The target was an ABM domain-containing protein from Actinomycetes. The site on it combined a helical stretch, neighboring strands and loops, with a mix of nonpolar and polar side chains.

Target sequence: MDNHYVVIIPIEIDDESEDAYLAMWQDGAELMAAQPGFVRASMFRTVVPGSRFTLVTVAEWETAGHWAEAMNVCPMLAQRTAVVHASGYEAIRTVLPRSEKGGTRTAG

The starting design, an 81-residue minibinder: NRPSIPINIEKSASKTLENYPGSEEQADETEAYLDAYLYEFRDSPEKQEEFIDVFIKSMVEQGVPRSIGERIVERVKKRLQ

In silico complex, binder last:
Amino acid sequence: MDNHYVVIIPIEIDDESEDAYLAMWQDGAELMAAQPGFVRASMFRTVVPGSRFTLVTVAEWETAGHWAEAMNVCPMLAQRTAVVHASGYEAIRTVLPRSEKGGTRTAG
Amino acid sequence: NRPSIPINIEKSASKTLENYPGSEEQADETEAYLDAYLYEFRDSPEKQEEFIDVFIKSMVEQGVPRSIGERIVERVKKRLQ
Repeated sequence: MDNHYVVIIPIEIDDESEDAYLAMWQDGAELMAAQPGFVRASMFRTVVPGSRFTLVTVAEWETAGHWAEAMNVCPMLAQRTAVVHASGYEAIRTVLPRSEKGGTRTAG
Repeated sequence: NRPSIPINIEKSASKTLENYPGSEEQADETEAYLDAYLYEFRDSPEKQEEFIDVFIKSMVEQGVPRSIGERIVERVKKRLQ
């Protein structure tokens, strides 16, 4: 019922900088996970050669305010080797797998 | 109890604009941070304006180039209208 605030961050980064960036991301994400309203965060890496955004963060929070407050107290390091394109989203349409139309989707 | 803008967010904003000076579509975590508060306060224009003022003052006091701060705020203000 509650519509989570989802921060989606496509990231442009050189291959040689990726490991250091991911390590700092992990440290920052673990601090963020201790904050009120955190739901989950995932870091995705593209599996498509030549993609502009080799990494994408998807972070879910109960509200926009929760995420913004977490940013106040859990500083994220700016990387000169990374260009990020962060924005906030809420779902406006959700479609479930057809196998779940039979009323079994409430288990999860 | 004014929010303090973390230094890493300020450096990220400067880096984004330096790398793509002609791109008006790029948003870094600094714009997303503003968007999140303005969305949270969407029913209180007074709180929105107060936060924008605090944000601008904080960035300038912390040495972020004025033109960078002005471009970030201008993008956000367009979304308020």

All structures and effects on binding here were computational predictions, not measurements. Each round made replacements in the current lead, the best design up to that point, and was judged against it.

Round 1 made E29M+T30Y in the binder's second helix. E29 had rested against target V84, while T30 had no stable contact. The pair was predicted to strengthen binding greatly and became the current lead. The binder shifted, M29 packed against target I9, V83 and A86, and binder I5 reached target G65, H66 and E69. Binder K15 also lost its like-charge encounter with target R80. Methionine probably suited the nonpolar patch better than glutamate, though Y30, still without a stable contact, may have helped indirectly.

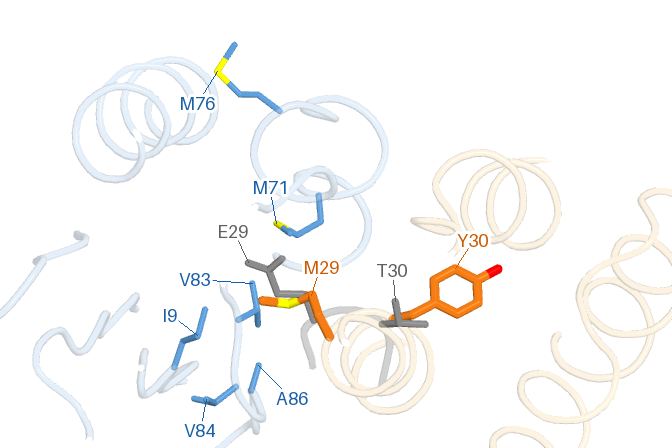
E29M+T30Y near target I9, V83, V84 and A86, with old side chains gray, new ones orange and target residues blue. Dashes in these pictures mark polar contacts in a single prediction; the text follows the consensus of the predictions, so the two can differ.

Round 2 tried A36I+Y37R. A36 had nestled against target Y5, A64 and W67, while Y37 lay on target A68 and E69 and hydrogen-bonded to E69 and N72. The prediction put this variant far behind the current lead. It had no reliable pose, perhaps because isoleucine crowded the interface or arginine could not stand in for tyrosine.

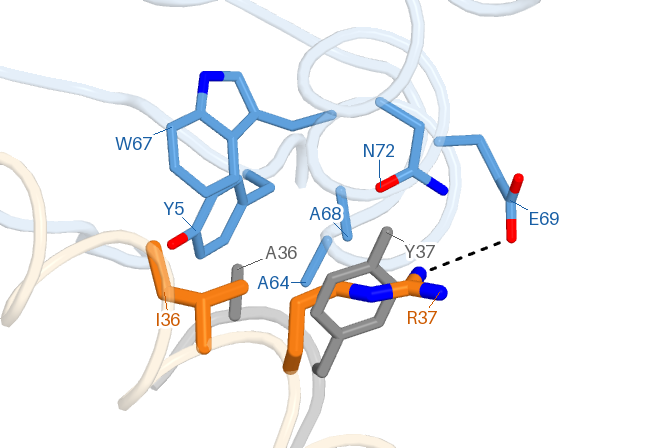
A36I+Y37R with target Y5, A64, W67, A68, E69 and N72.

Round 3 brought Q26M+A36R. Q26, in a binder loop, had touched target R80, and A36 had faced target Y5, A64 and W67. The computed effect on binding was strongly detrimental. The binder could not be placed with confidence, and a long, charged arginine in alanine's small space was a plausible cause.

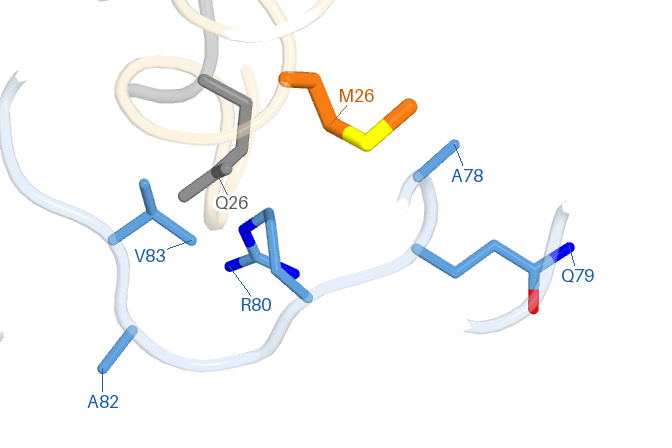
Q26M overlaid on the earlier pose, near target A78, R80 and V83.

Round 4 made the single replacement Y33Q, where tyrosine had contacted target W67, M71 and A78. It strengthened predicted binding and was carried forward. Q33 packed against target A68 and M71 and hydrogen-bonded to N72 and the A68 backbone, while binder T16 gained a backbone hydrogen bond to target N72. A slimmer side chain with an amide tip seemed to fit this partly polar surface better.

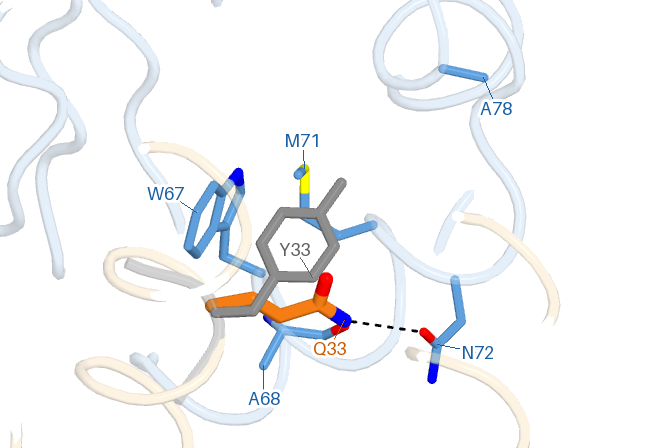
Y33Q among target W67, A68, M71, N72 and A78.

Round 5 tested Q33N+Y37I. Both original residues had hydrogen-bonded to target N72 and the A68 backbone, with Y37 also bonding to target E69. The modelled variant fell far behind the current lead. No dependable pose emerged. Asparagine may have been too short for glutamine's bonds, and isoleucine's side chain could make none.

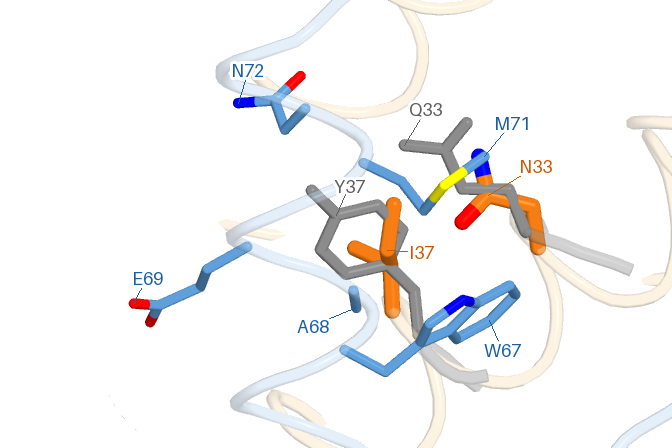
Q33N+Y37I beside target A68, E69, M71 and N72.

Round 6 introduced Q48M in the binder's third helix, at a position with no lasting target contact. The predicted effect was about neutral, and the replacement was not kept. M48 also stayed off the target, which probably explained the result despite small contact gains elsewhere.

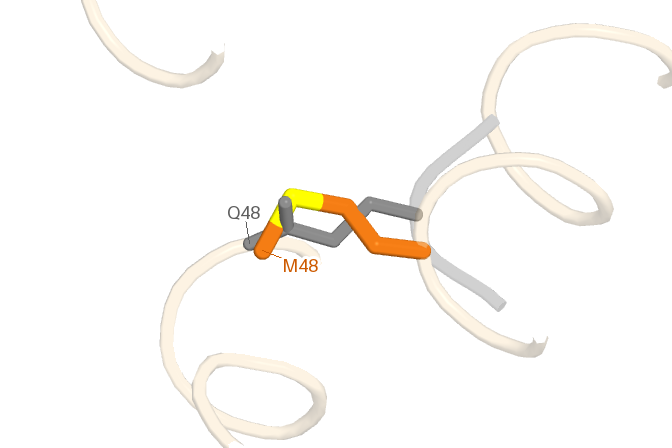
Q48M, with no target residue close enough to draw.

Round 7 combined T16L+Y37R. T16, in the binder's first helix, had hydrogen-bonded to target N72, and Y37 to target A68, E69 and N72. The pair was predicted to weaken binding sharply. L16 lost its hold, and although R37 formed a salt bridge with target E69, the pose moved and binder I5 and I7 lost packing. The new charge pair apparently could not make up for those losses.

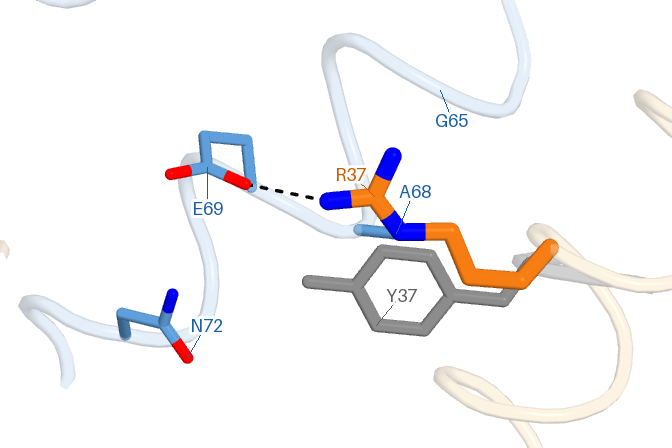
Y37R with target G65, A68, E69 and N72.

Round 8 tried P3N+Y37M. P3 had only grazed target D2 and T63, whereas Y37 had held target A68, E69 and N72. In the prediction, the variant came out behind the current lead. N3 made only glancing contacts, and M37 merely brushed target A68 and E69. Losing tyrosine's hydrogen bonds was the likeliest cost.

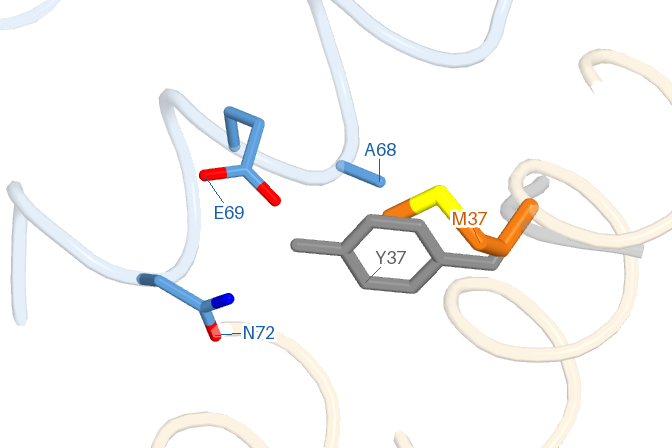
Y37M facing target A68, E69 and N72.

Round 9 made D28E+Y37M, replacing the same tyrosine along with an aspartate that had skimmed target V84. The modelled effect on binding was detrimental. E28 packed against target V84 and M37 against target A68 and E69, but the hydrogen bonds were again missing, suggesting that packing alone was not enough at binder position 37.

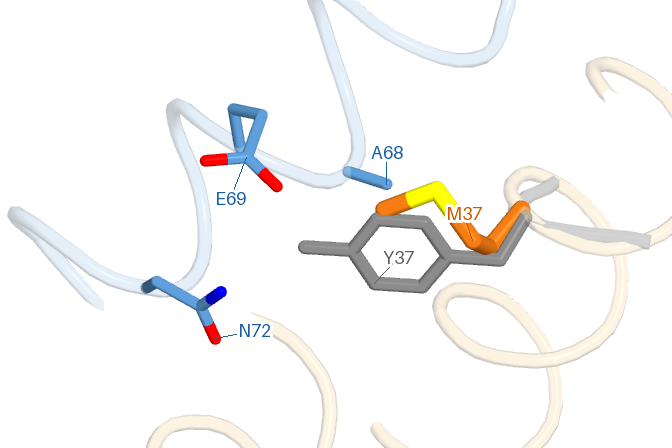
Y37M beside target A68, E69 and N72.

Round 10 placed I5W in the binder's opening loop, where isoleucine had leaned on target G65, H66 and E69. Predicted binding was essentially unchanged, so the current lead stayed. Tryptophan touched the same residues, and its extra bulk seemed to add nothing useful.

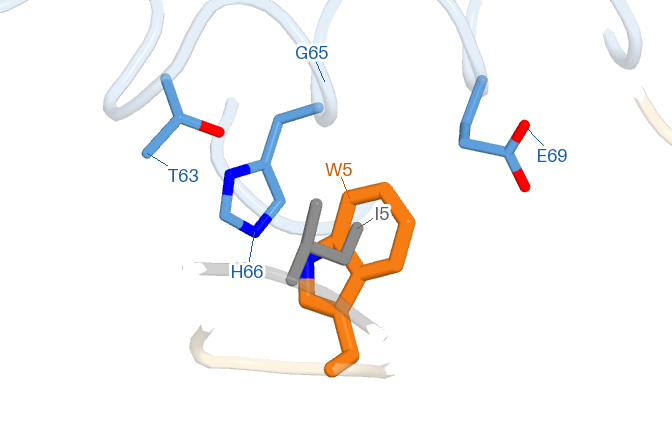
I5W near target T63, G65, H66 and E69.

Round 11 tested N8S+N19F. N8 had no regular partner, while N19 had hydrogen-bonded to the backbone of target N72. The variant was computed to be about level with the current lead and was set aside. S8 grazed target N72, F19 made no stable contact, and binder S12 and T16 lost their backbone bonds to target N72. Those bonds may have been dispensable, or offset by new packing between binder M29 and target W67.

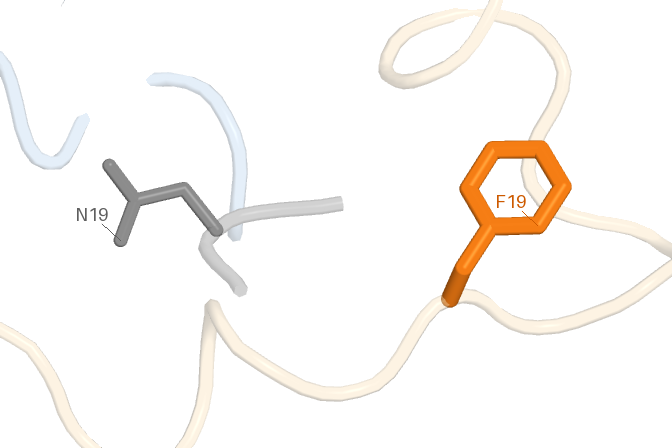
N19F, with the old binder overlaid on the new pose and no target residue near enough to draw.

Round 12 brought Y37K+E40T. Y37 had bonded to target A68, E69 and N72, and E40 had lain against target G65, hydrogen-bonding to its backbone. The predicted effect was severely detrimental. T40 kept that backbone bond and K37 made a salt bridge with target E69, but the binder shifted and its I5 and I7 lost packing. The resemblance to round 7 pointed toward the missing tyrosine.

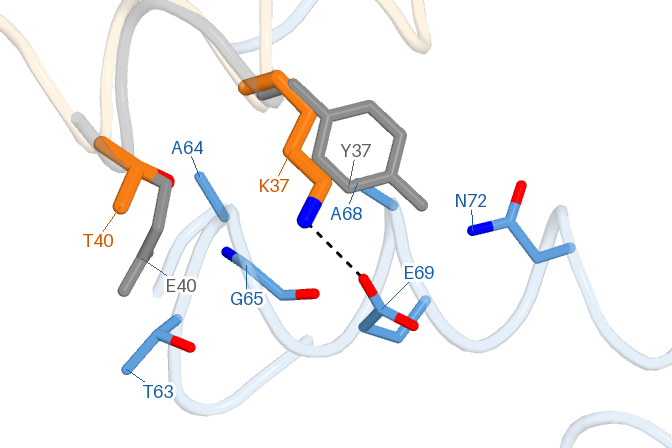
Y37K+E40T with target G65, A68, E69 and N72.

Round 13 paired N1W+Y37K, changing that hydrogen-bonding tyrosine and the binder's first residue, which had no stable contact. Together they greatly weakened modelled binding. W1 reached target N72 and K37 paired with target E69, yet the pose moved and the same loop packing disappeared. Once more, a positive charge looked like a poor substitute for tyrosine's ring and hydroxyl.

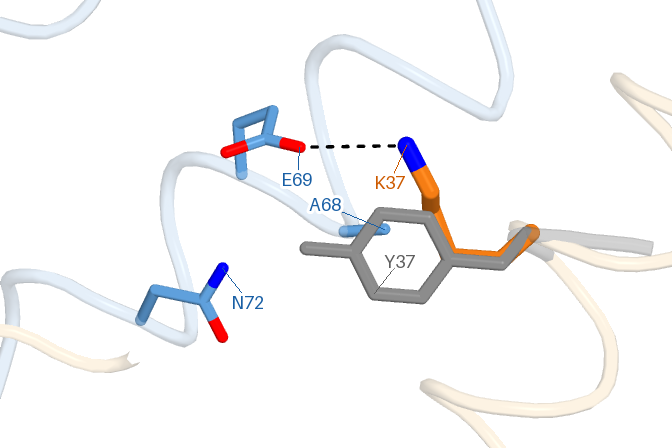
Y37K near target A68, E69 and N72.

Round 14 made A36Y alone, at the alanine tucked against target Y5, A64 and W67. The prediction left it far behind the current lead, without a trustworthy pose. As a lone replacement, it supported what the isoleucine and arginine variants had suggested: the helix probably sat too close to the target here to admit a large side chain.

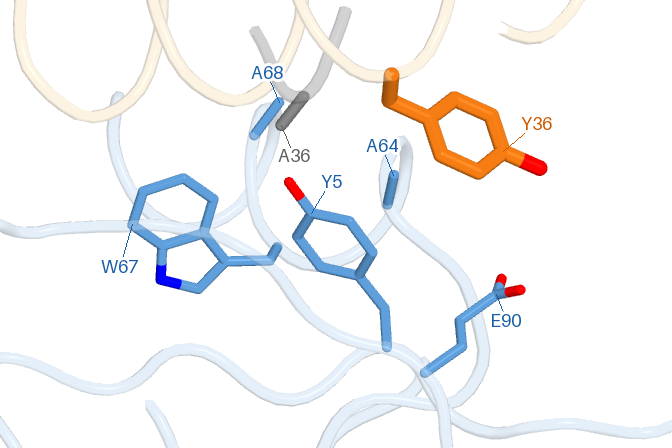
A36Y overlaid on the earlier pose, among target Y5, A64, W67 and E90.

Round 15 lengthened two acidic side chains with D28E+D35E. D28 had only brushed target V84, and D35 target Y5. The computed effect on binding was favorable, making this the current lead. E28 packed against target V83 and V84 and hydrogen-bonded to the H85 backbone, while E35 bonded to target S87. The extra carbon probably brought each carboxylate within reach of a partner, though neither replacement could be credited alone.

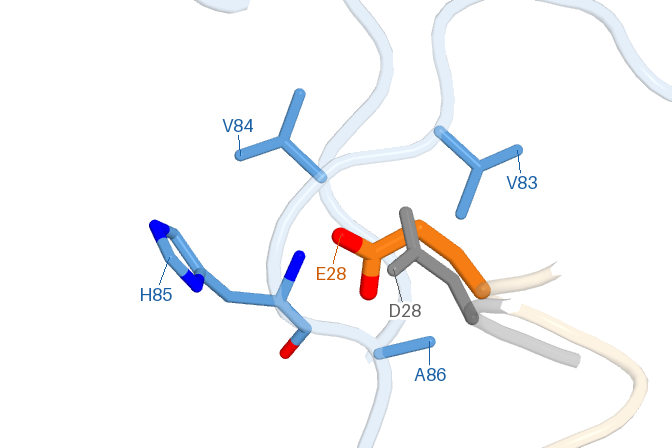
D28E alongside target V83, V84, H85 and A86.

Round 16 tried I5V, where isoleucine had been touching target G65 and H66. It was predicted to leave binding about the same and was not adopted. Valine kept both contacts, so, as with tryptophan, side-chain size seemed to matter little here.

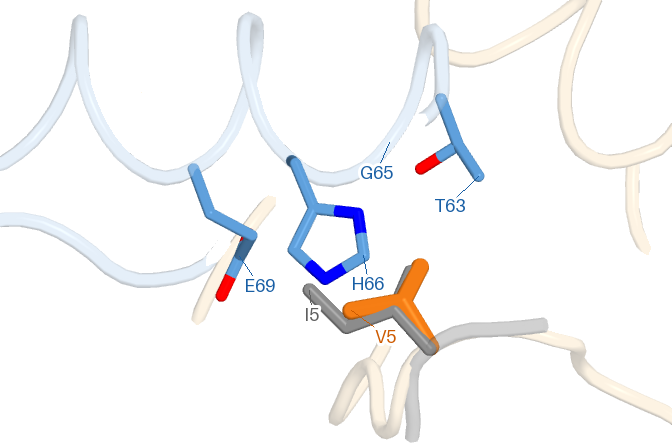
I5V beside target T63, G65, H66 and E69.

Round 17 combined Q26M+E40D. Q26 had lightly touched target R80, and E40 had bonded to the backbone of target G65. The modelled variant trailed the current lead by a wide margin. M26 grazed target A78 and D40 kept the backbone bond, but the pose shifted, costing binder I5 its contact with target H66, and binder I7 and S12 theirs with target E69. The shorter acid may have pulled the binder out of position, although Q26M could also have been responsible.

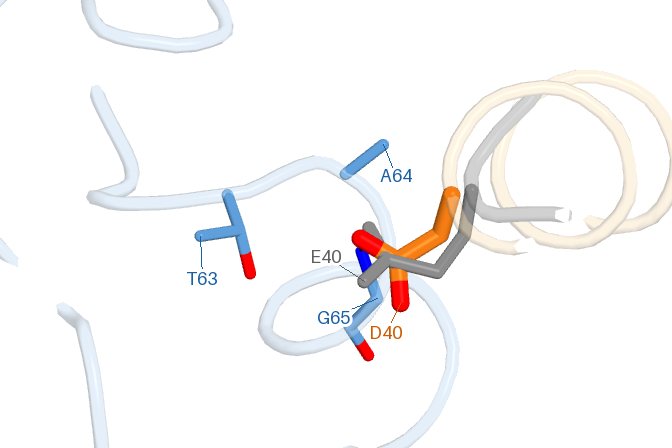
E40D next to target T63, A64 and G65.

Round 18 tested N19Q+Y37T. N19 had skimmed target M71, N72, P75 and A78, while Y37 had its usual bonds to target A68, E69 and N72. The predicted effect was highly detrimental. With no reliable pose, contacts could not explain it, but threonine was probably too short to put its hydroxyl where tyrosine's had been.

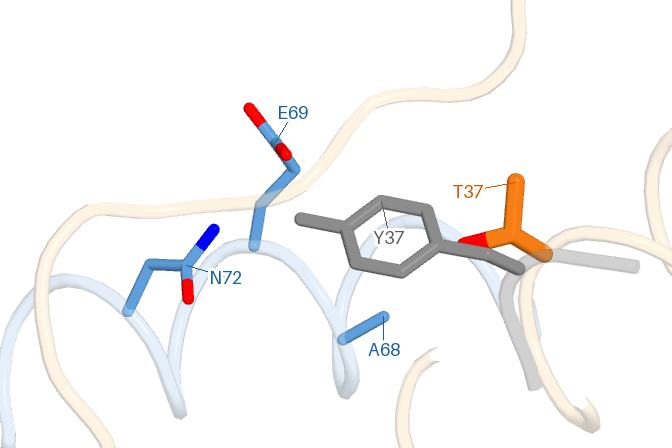
Y37T overlaid on the earlier pose, near target A68, E69 and N72.

Round 19 reversed a charge with E28R. Glutamate had rested on target V83 and V84 and bonded to the H85 backbone. The replacement weakened predicted binding and was dropped. R28 instead lay against target H85 and bonded to the A86 backbone. Giving up the valine contacts may have cost more than the new arrangement returned.

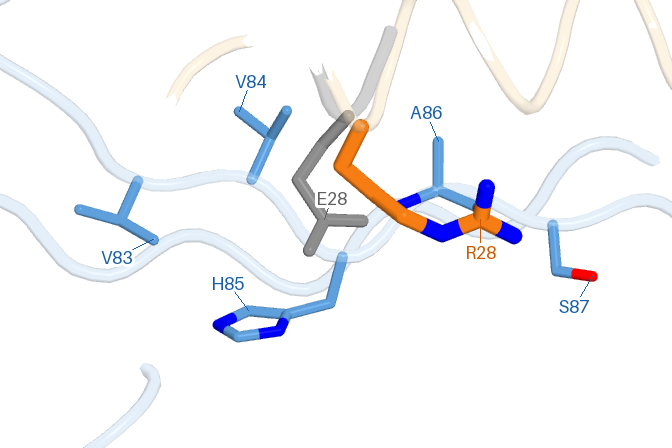
E28R with target V83, V84, H85, A86 and S87.

The best design overall came from round 15. It carried D28E+E29M+T30Y+Y33Q+D35E and was predicted to bind far better than the start.

Its sequence: NRPSIPINIEKSASKTLENYPGSEEQAEMYEAQLEAYLYEFRDSPEKQEEFIDVFIKSMVEQGVPRSIGERIVERVKKRLQ

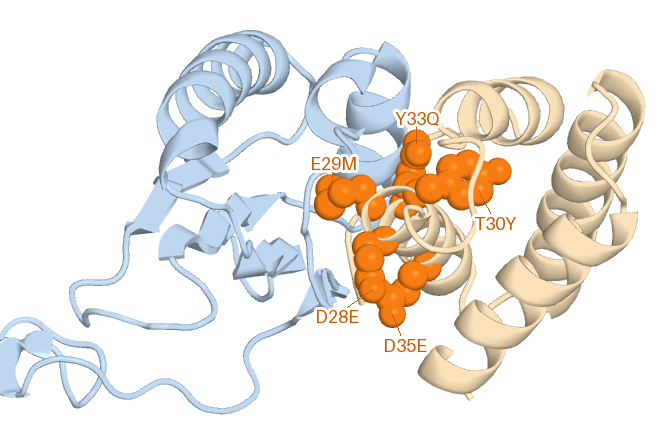
The whole final complex, with the target pale blue, the binder pale orange and side chains that differ from the start as orange spheres.

For this target, the predictions favored an interface carried by the binder's second helix. At its center they preferred a small alanine at position 36, against target Y5, A64 and W67, with glutamine at 33 and tyrosine at 37 packing and hydrogen-bonding around target A68 and N72. Every variant lacking that tyrosine fared worse, although each also carried another replacement. The favored design placed nonpolar methionine at 29 against target I9, W67 and V83, and glutamates at 28, 35 and 40 within hydrogen-bonding reach of target H85, S87 and G65, respectively. Binder A32 and Y39 also lined the interface but were never varied.

The replacements tried at binder positions 5 and 48 made little computed difference. The predictions argued against bulk at 36, positive charge at 28 or 37 and, more tentatively, shorter side chains at 33 and 40.